# Redesigning an antibody Fv against a MerR-type helix-turn-helix protein

A glutamate on one of the target's helices lay cradled by an antibody loop, which met it with both backbone and side chains. The target was an HTH MerR-type domain-containing protein from the PVC group, possibly just one domain of it. All structures and outcomes here were predicted by computation and may not reflect real binding.

Target: MKREKLYKIGEVMEYTGLSRQTIHNYTVASLISEARRTPSGHRLYDESVFDRLEKVKILQSKNYTLIQIRRILEQESQEKKS

Starting Fv: VH: QVQLVESGGGVAQPGRSLRLSCAASGFTFSDYFMHWVRQAPGKGLEWVAGIFKLGGFIYYTDSVKGRFTISRDNSRSTLYLDINSLRAEDTAVYYCARKVNRGGVYYLDLWGLGTLVTVSS VL: DIQVTQSPSSLSAFVGDRVTITCRASQGIDDDLNWYQQKPGRAPKLLISSTNILQRGVPSRFTASGSGTHFTLTISSLQPEDFATYYCQQYYSFPSLAFGGGTKVDIK

Folding the sequences together gives this model.
């Protein structure tokens, strides 16, 4: 089986054009999350982070605040569980 | 019927612009990362551009940066490639292609038949 | 950017021959290599993903292997429908893709 590809924050920055500060702010605001950590504690993201970051970027371009975006994403997650 | 259909090709003079379109049908277009791949007559395949599902992230091969614009309209299930400042080396069949992404394994599983762009000089 | 280079660029073979096509990457790309077949006037078709995974409907005479920088596609007994151009394609440098220059397999 193919092993899941994981990305370090530097790779996420390179592939999205987002700054480290922006990725940090999104992480603090609970808009994205790590897939797992290395034994040394470095954060790793799976490819789903790119879909998530895209949605956040699109919502911000529509003038939603990070708080509003978090609410939208949380509501979508709750609807999937119901 | 799952398919991709390109259009908008034709003969154009150097320095002019063209818009290529790719109409998707038979699947949920907004679920897929889409690509343009071109092939000059008698030559190999060259990846040109890619665009994420909602259009938020866009990538180009170096040779077309600043001249080409990829875009999509998910409400119309259509992918676009705007080719500006046409050059002789842009002469090619242009394919649109759908990417499948499963656990970091990427491949192009659905291709259109292509549309020919000929830059006369 | 990661370059992938195919060899040979063309070959001629008889039906029943065993043929091998090589793809080399300019740096390590793990298993992130696909193989496509293209017949004249048609769009490419995926044969093999992730180095060695045959797509549905691909005959078992197609095999592939490799890792890192060196990859091969082998057709164990060439059939008339196998005369085509074959492309390798890396996807390690997400989200970009790079194709090899192609290998045209002609009838002798």
């Amino acid at each position: 089986m193919k092993r899941e590809k994981l990305y370090k924050i530097g790779e996420v920055m390179e592939y999205t054009g987002l700054s480290r500060q922006t990725i940090h702010n999104y992480t603090v605001a609970s808009l994205i999350s790590e897939a797992r950590r290395t034994p040394s504690g470095h954060r790793l993201y799976d490819e789903s982070v790119f879909d998530r970051l895209e949605k956040v970027k699109i919502l911000q371009s529509k003038n939603y605040t990070l708080i509003q975006i978090r609410r939208i994403l949380e509501q979508e997650s709750q609807e999937k569980k119901s | 019927q799952v398919q991709l259909v390109e259009s908008g090709g034709g003969v154009a003079q150097p320095g002019r612009s063209l818009r290529l379109s790719c109409a998707a049908s038979g699947f949920t277009f907004s679920d897929y990362f889409m690509h343009w791949v071109r092939q000059a007559p008698g030559k190999g395949l060259e990846w040109v551009a890619g665009i994420f599902k909602l259009g938020g992230f866009i990538y180009y091969t170096d040779s077309v940066k600043g001249r080409f614009t990829i875009s999509r309209d998910n409400s119309r299930s259509t992918l676009y490639l705007d080719i500006n400042s046409l050059r002789a080396e842009d002469t090619a069949v242009y394919y649109c292609a759908r990417k499948v992404n499963r656990g970091g394994v990427y491949y192009l599983d659905l291709w259109g038949l292509g549309t020919l762009v000929t830059v006369s000089s | 950017d990661i370059q992938v280079t195919q060899s040979p660029s063309s070959l001629s073979a008889f039906v029943g021959d065993r043929v091998t096509i090589t793809c080399r990457a300019s740096q390590g790309i793990d298993d992130d290599l696909n193989w496509y077949q293209q017949k004249p006037g048609r769009a490419p078709k995926l044969l093999i993903s992730s180095t060695n995974i045959l797509q549905r409907g691909v005959p078992s005479r197609f095999t592939a292997s490799g890792s890192g920088t060196h990859f091969t596609l082998t057709i164990s007994s060439l059939q008339p429908e196998d005369f085509a151009t074959y492309y390798c394609q890396q996807y390690y440098s997400f989200p970009s893709l790079a194709f090899g220059g192609g290998t045209k397999v002609d009838i002798k």

Heavy- and light-chain residues carry H: and L: and are numbered sequentially; target residues have no prefix. The glutamate was E54, engaged by CDR-H2, while CDR-H3 reached E47 and the light chain met K2, K5 and Y15. Each design was built on the best so far, the template, and compared with it.

## H:F52S and H:V105I

With H:F52S and H:V105I, the predicted complex was less stable. In CDR-H2, serine traded the phenylalanine's packing on F50 and E54 for a hydrogen bond to E54. In CDR-H3, isoleucine rested against K2 as valine had. The lost ring seemed the likelier cause, though neither change was tested alone.

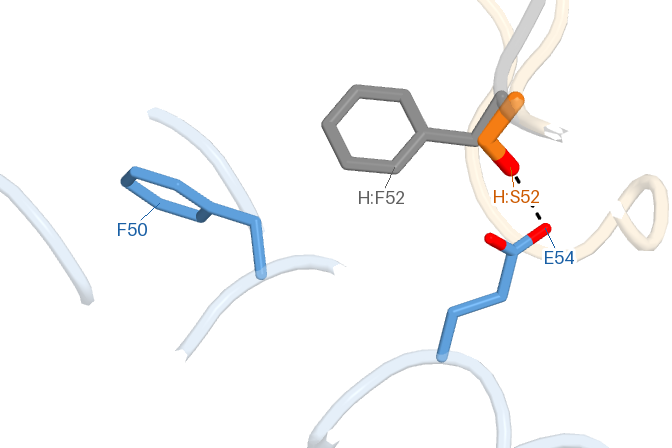
H:F52S beside F50 and E54, with the old side chain gray, the new one orange and target residues blue. The close-ups each come from a single predicted structure, whose polar contacts are dashed; some don't hold up in repeat predictions, and the text doesn't count them.

## L:S50G

The modelled hold of L:S50G was about as firm as the template's. This CDR-L2 serine had only grazed K2, so glycine, with no steady contact, gave up little.

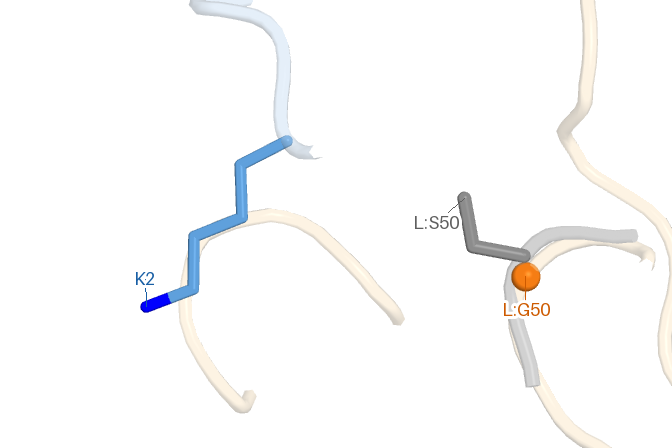
L:S50G near K2.

## H:F57R

Bearing H:F57R, the Fv was predicted to bind far less strongly, and no reliable pose emerged. The CDR-H2 phenylalanine had nestled against T16, L53, E54 and K57. Arginine probably suited neither the greasy parts of those side chains nor the charge of K57.

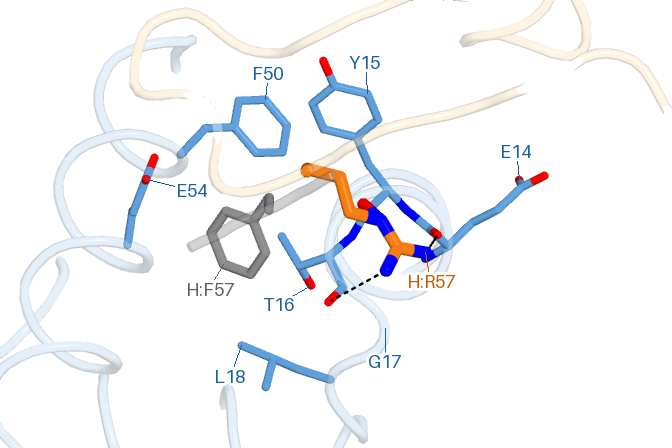
H:F57R with Y15, T16, F50, E54 and their neighbors.

## H:L54T

The computed affinity of H:L54T came out far behind, with the Fv's placement uncertain. This CDR-H2 leucine had lain on E54 and K55 while its backbone hydrogen-bonded to E54. Shorter, more polar threonine may have covered that surface poorly or disturbed the loop.

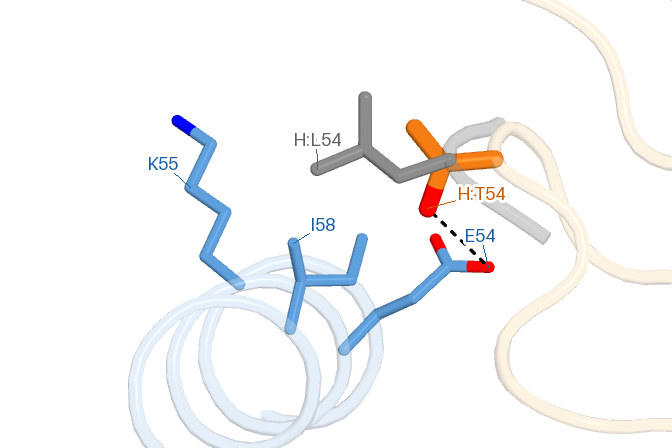
H:L54T with E54, K55 and I58.

## H:V105L

H:V105L was expected to roughly equal the template. Leucine left K2 and just brushed E47, which exchanged its hydrogen bond from H:N101 for a salt bridge with H:K99. The gains and losses apparently cancelled.

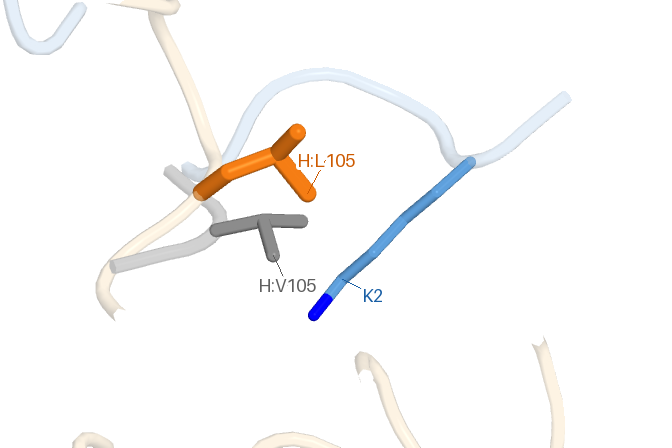
H:V105L near K2.

## H:F57V

Once H:F57V was introduced, the Fv became a far weaker predicted binder, without a dependable pose. Valine was hydrophobic, but presumably too small to span T16, L53, E54 and K57 as the ring had.

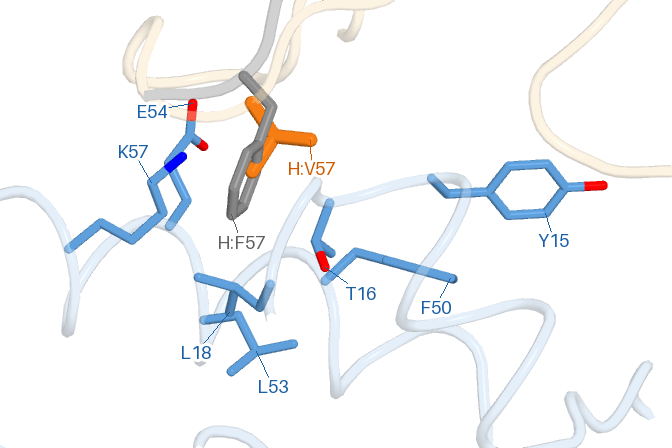
H:F57V among residues including T16, L53, E54 and K57.

## H:F52N and H:L54N

With H:F52N and H:L54N, the modelled complex was far less stable, and its geometry was unresolved. Small polar amides replaced the side chains that had covered F50, E54 and K55. Losing that nonpolar surface was a plausible cause, but the blame could not be divided.

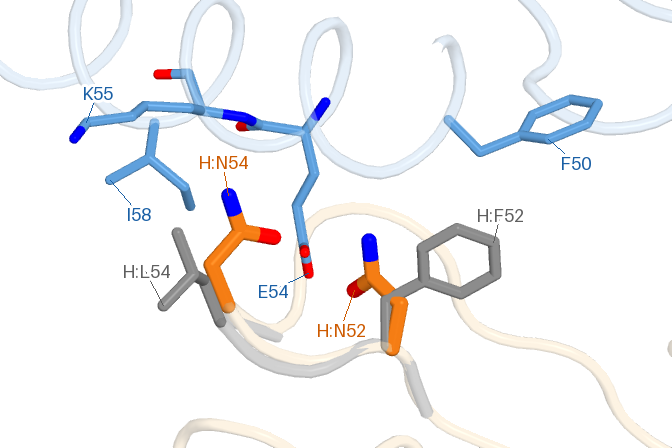
H:F52N and H:L54N laid onto the template's pose, with F50, E54, K55 and I58.

## H:K99R

H:K99R had a firmer predicted hold on the target and became the template. At the base of CDR-H3, lysine had made no lasting contact, whereas arginine formed a salt bridge with E47. Its longer reach and broad guanidinium group probably made the carboxylate easier to engage.

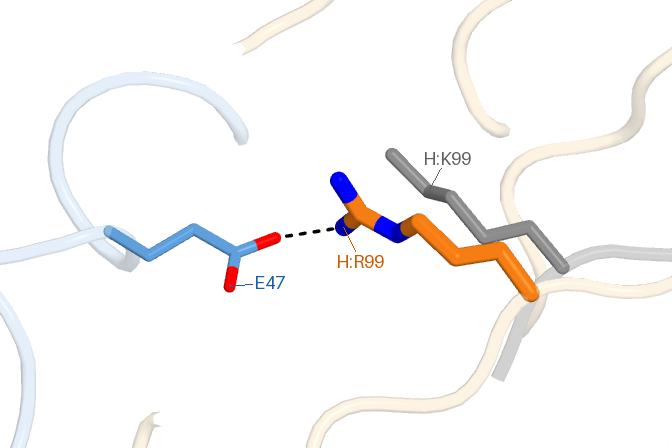
H:K99R with E47.

## H:F52W

Bearing H:F52W, the Fv was modelled to bind more strongly, and this change was also carried forward. Tryptophan kept the packing on F50 and E54, extended it to E47 and D51, and hydrogen-bonded to D51 and E54. H:Y59 also picked up packing on Y15, although L:Y91 lost a backbone hydrogen bond to K5. A larger ring with a polar NH seemed well matched to an aromatic patch edged by acids.

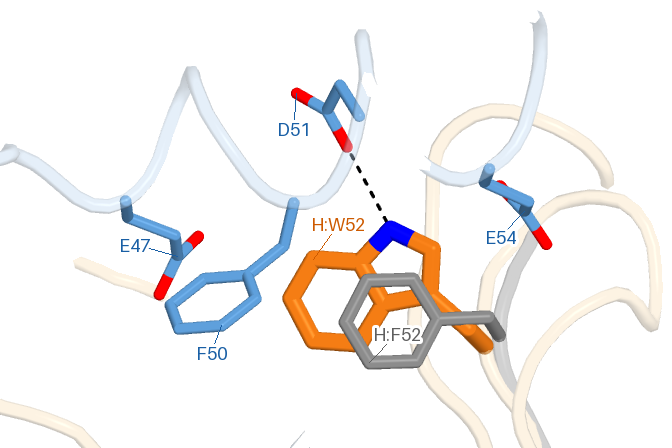
H:F52W with E47, F50, D51 and E54.

## H:Y59A

The predicted affinity of H:Y59A fell far behind the new template's. The CDR-H2 tyrosine had leaned on Y15 and hydrogen-bonded to its backbone; alanine did neither. H:W52 also lost its E47 packing and its hydrogen bonds, suggesting that the tyrosine helped seat the whole loop.

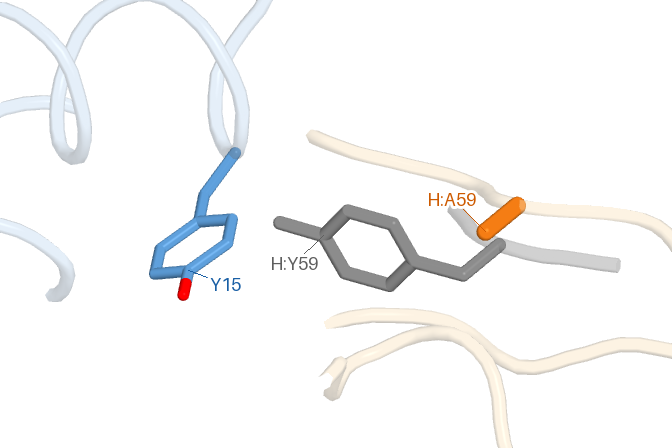
H:Y59A with Y15.

## H:G103N

H:G103N was expected to bind about as well as the template and was not kept. This CDR-H3 glycine had skimmed K2, R3 and E4, while asparagine skimmed only R3. A new salt bridge from L:D30 to R3 brought no evident benefit.

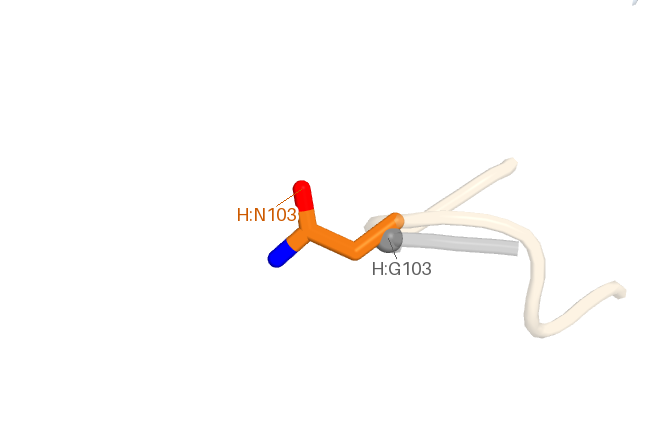
H:G103N, with no target residue close enough to draw.

## H:G56E and H:Y106N

Once H:G56E and H:Y106N were introduced, predicted binding became far weaker, and the Fv could not be placed reliably. The CDR-H2 glycine's backbone had hydrogen-bonded to E54 and K57, so glutamate risked crowding and repulsion by E54. The CDR-H3 tyrosine had packed against K5 and E47 and hydrogen-bonded to Y7 and E47, a long span for asparagine. Either change could have been responsible.

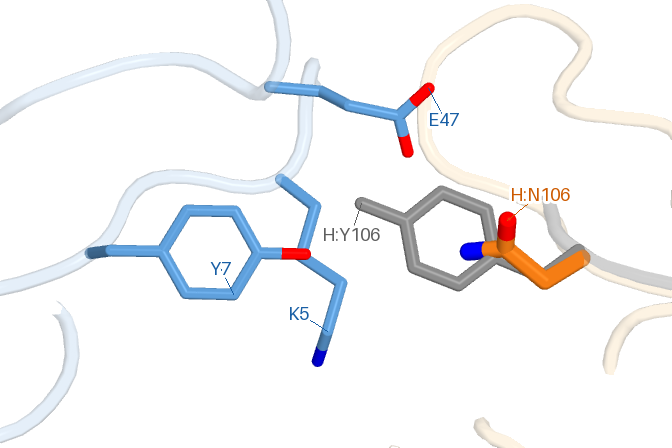
H:Y106N laid onto the template's pose, with K5, Y7 and E47.

## L:N52G

With L:N52G, the computed complex was about as stable as before. Neither residue at this CDR-L2 position held a steady contact with the target.

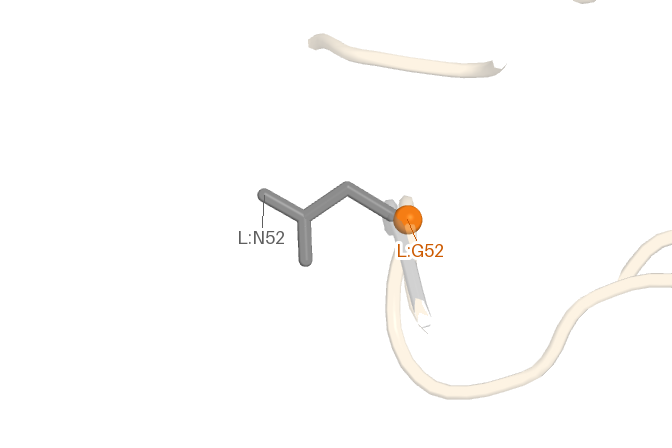
L:N52G, with no target residue within drawing range.

## H:F57M

The predicted hold of H:F57M was far looser. Methionine still reached T16, L53 and K57 but no longer E54, and H:W52 lost its E47 packing and hydrogen bonds. Taken with arginine and valine, this pointed to a need for a broad, rigid ring.

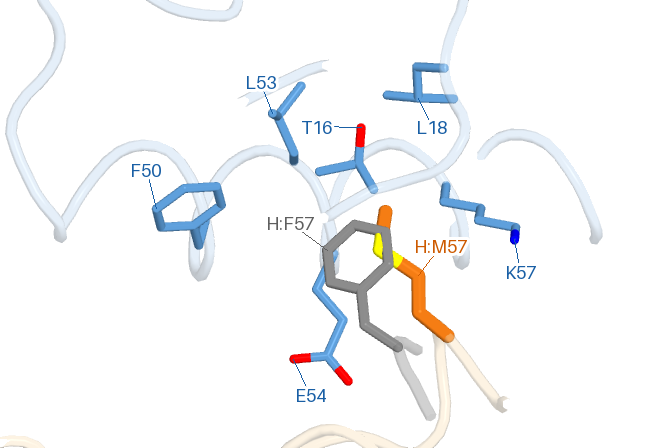
H:F57M among residues including T16, L53, E54 and K57.

## L:S50Y

Bearing L:S50Y, the Fv bound with essentially unchanged predicted strength. In this template the serine hydrogen-bonded to K2; tyrosine lay against R3 instead. As with glycine, little seemed to depend on this position.

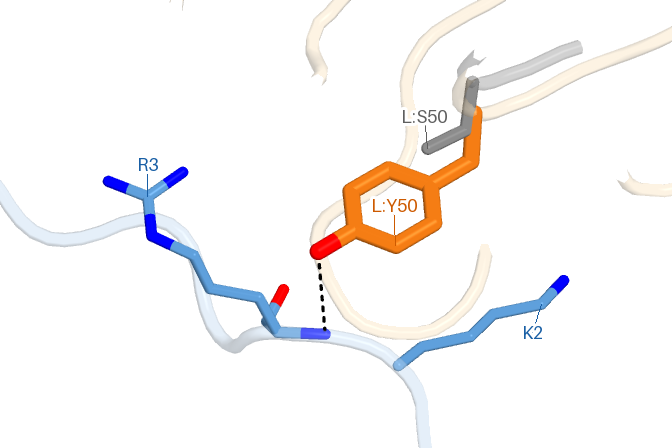
L:S50Y with K2 and R3.

## H:G56P and L:F94R

The computed affinity with H:G56P and L:F94R came out far behind. Proline, which lacks a backbone NH, replaced glycine's hydrogen bonds with packing on E54, K57 and I58. In CDR-L3, arginine gave up the ring's packing on Y7, Y15 and F50. It hydrogen-bonded to the Y15 backbone but pressed against the like-charged K5. H:W52, H:N101 and H:Y106 also lost contacts, and the two changes could not be disentangled.

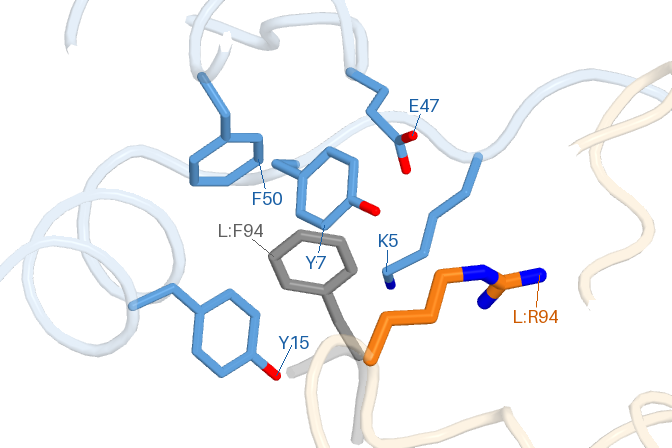
L:F94R with K5, Y7, Y15, E47 and F50.

## H:G103N and L:S96F

Given H:G103N and L:S96F, the design was expected to surpass the template, and both were kept. Asparagine merely grazed K2 and R3. In CDR-L3, phenylalanine packed against Y15 where serine had made no steady contact. L:Y91 gained packing on K5, while the contacts of H:W52 with E54 lost their hydrogen bond, H:Y106 stopped packing on E47, and L:F94 left Y7. Since H:G103N alone had been neutral, the new ring probably supplied the gain.

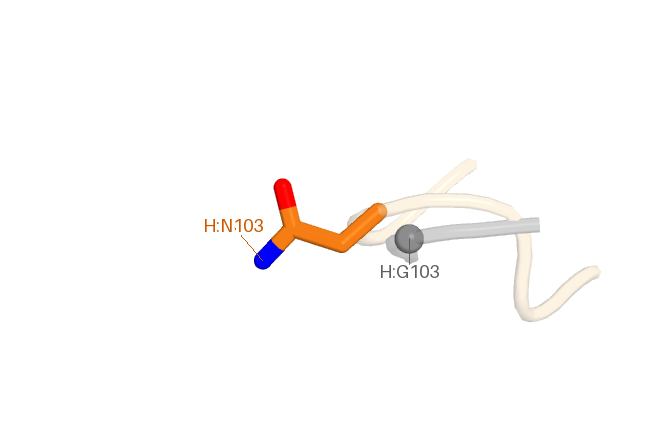
H:G103N, too far from target residues for any to be drawn.

## The final design and what the target favored

The best design combined H:F52W, H:K99R, H:G103N and L:S96F. It was predicted to bind far better than the starting Fv, with a confidently modelled interface.

Final Fv: VH: QVQLVESGGGVAQPGRSLRLSCAASGFTFSDYFMHWVRQAPGKGLEWVAGIWKLGGFIYYTDSVKGRFTISRDNSRSTLYLDINSLRAEDTAVYYCARRVNRNGVYYLDLWGLGTLVTVSS VL: DIQVTQSPSSLSAFVGDRVTITCRASQGIDDDLNWYQQKPGRAPKLLISSTNILQRGVPSRFTASGSGTHFTLTISSLQPEDFATYYCQQYYSFPFLAFGGGTKVDIK

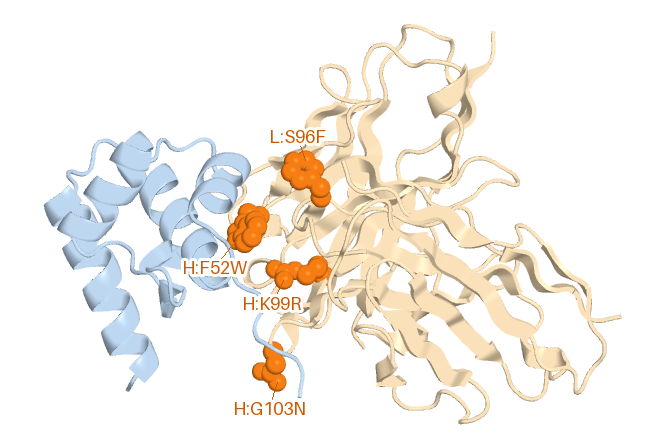
The final complex, with the target pale blue, the Fv pale orange and changed side chains as orange spheres.

The predictions favored large nonpolar side chains in CDR-H2, around E54: tryptophan at H:52 over F50 and D51, leucine at H:54 along K55, and phenylalanine at H:57 against T16 and L53. Glycine at H:56 preserved backbone hydrogen bonds, though it was only ever replaced alongside another change.

Y15 was best served by aromatic company, from H:Y59 and probably L:F96, and E47 by arginine at H:99. H:Y106, H:K53's salt bridge to D51, and the pairing of L:D31 and L:D32 with K2 and K5 completed the modelled interface, but were not tested individually. The peripheral positions L:50, L:52, H:103 and H:105 tolerated the single changes tried without a predicted gain.

Above all, the predictions argued against shrinking the CDR-H2 side chains or exchanging its rings for flexible or charged ones. Less certainly, they discouraged acid beside E54, proline at H:56 and positive charge beside K5.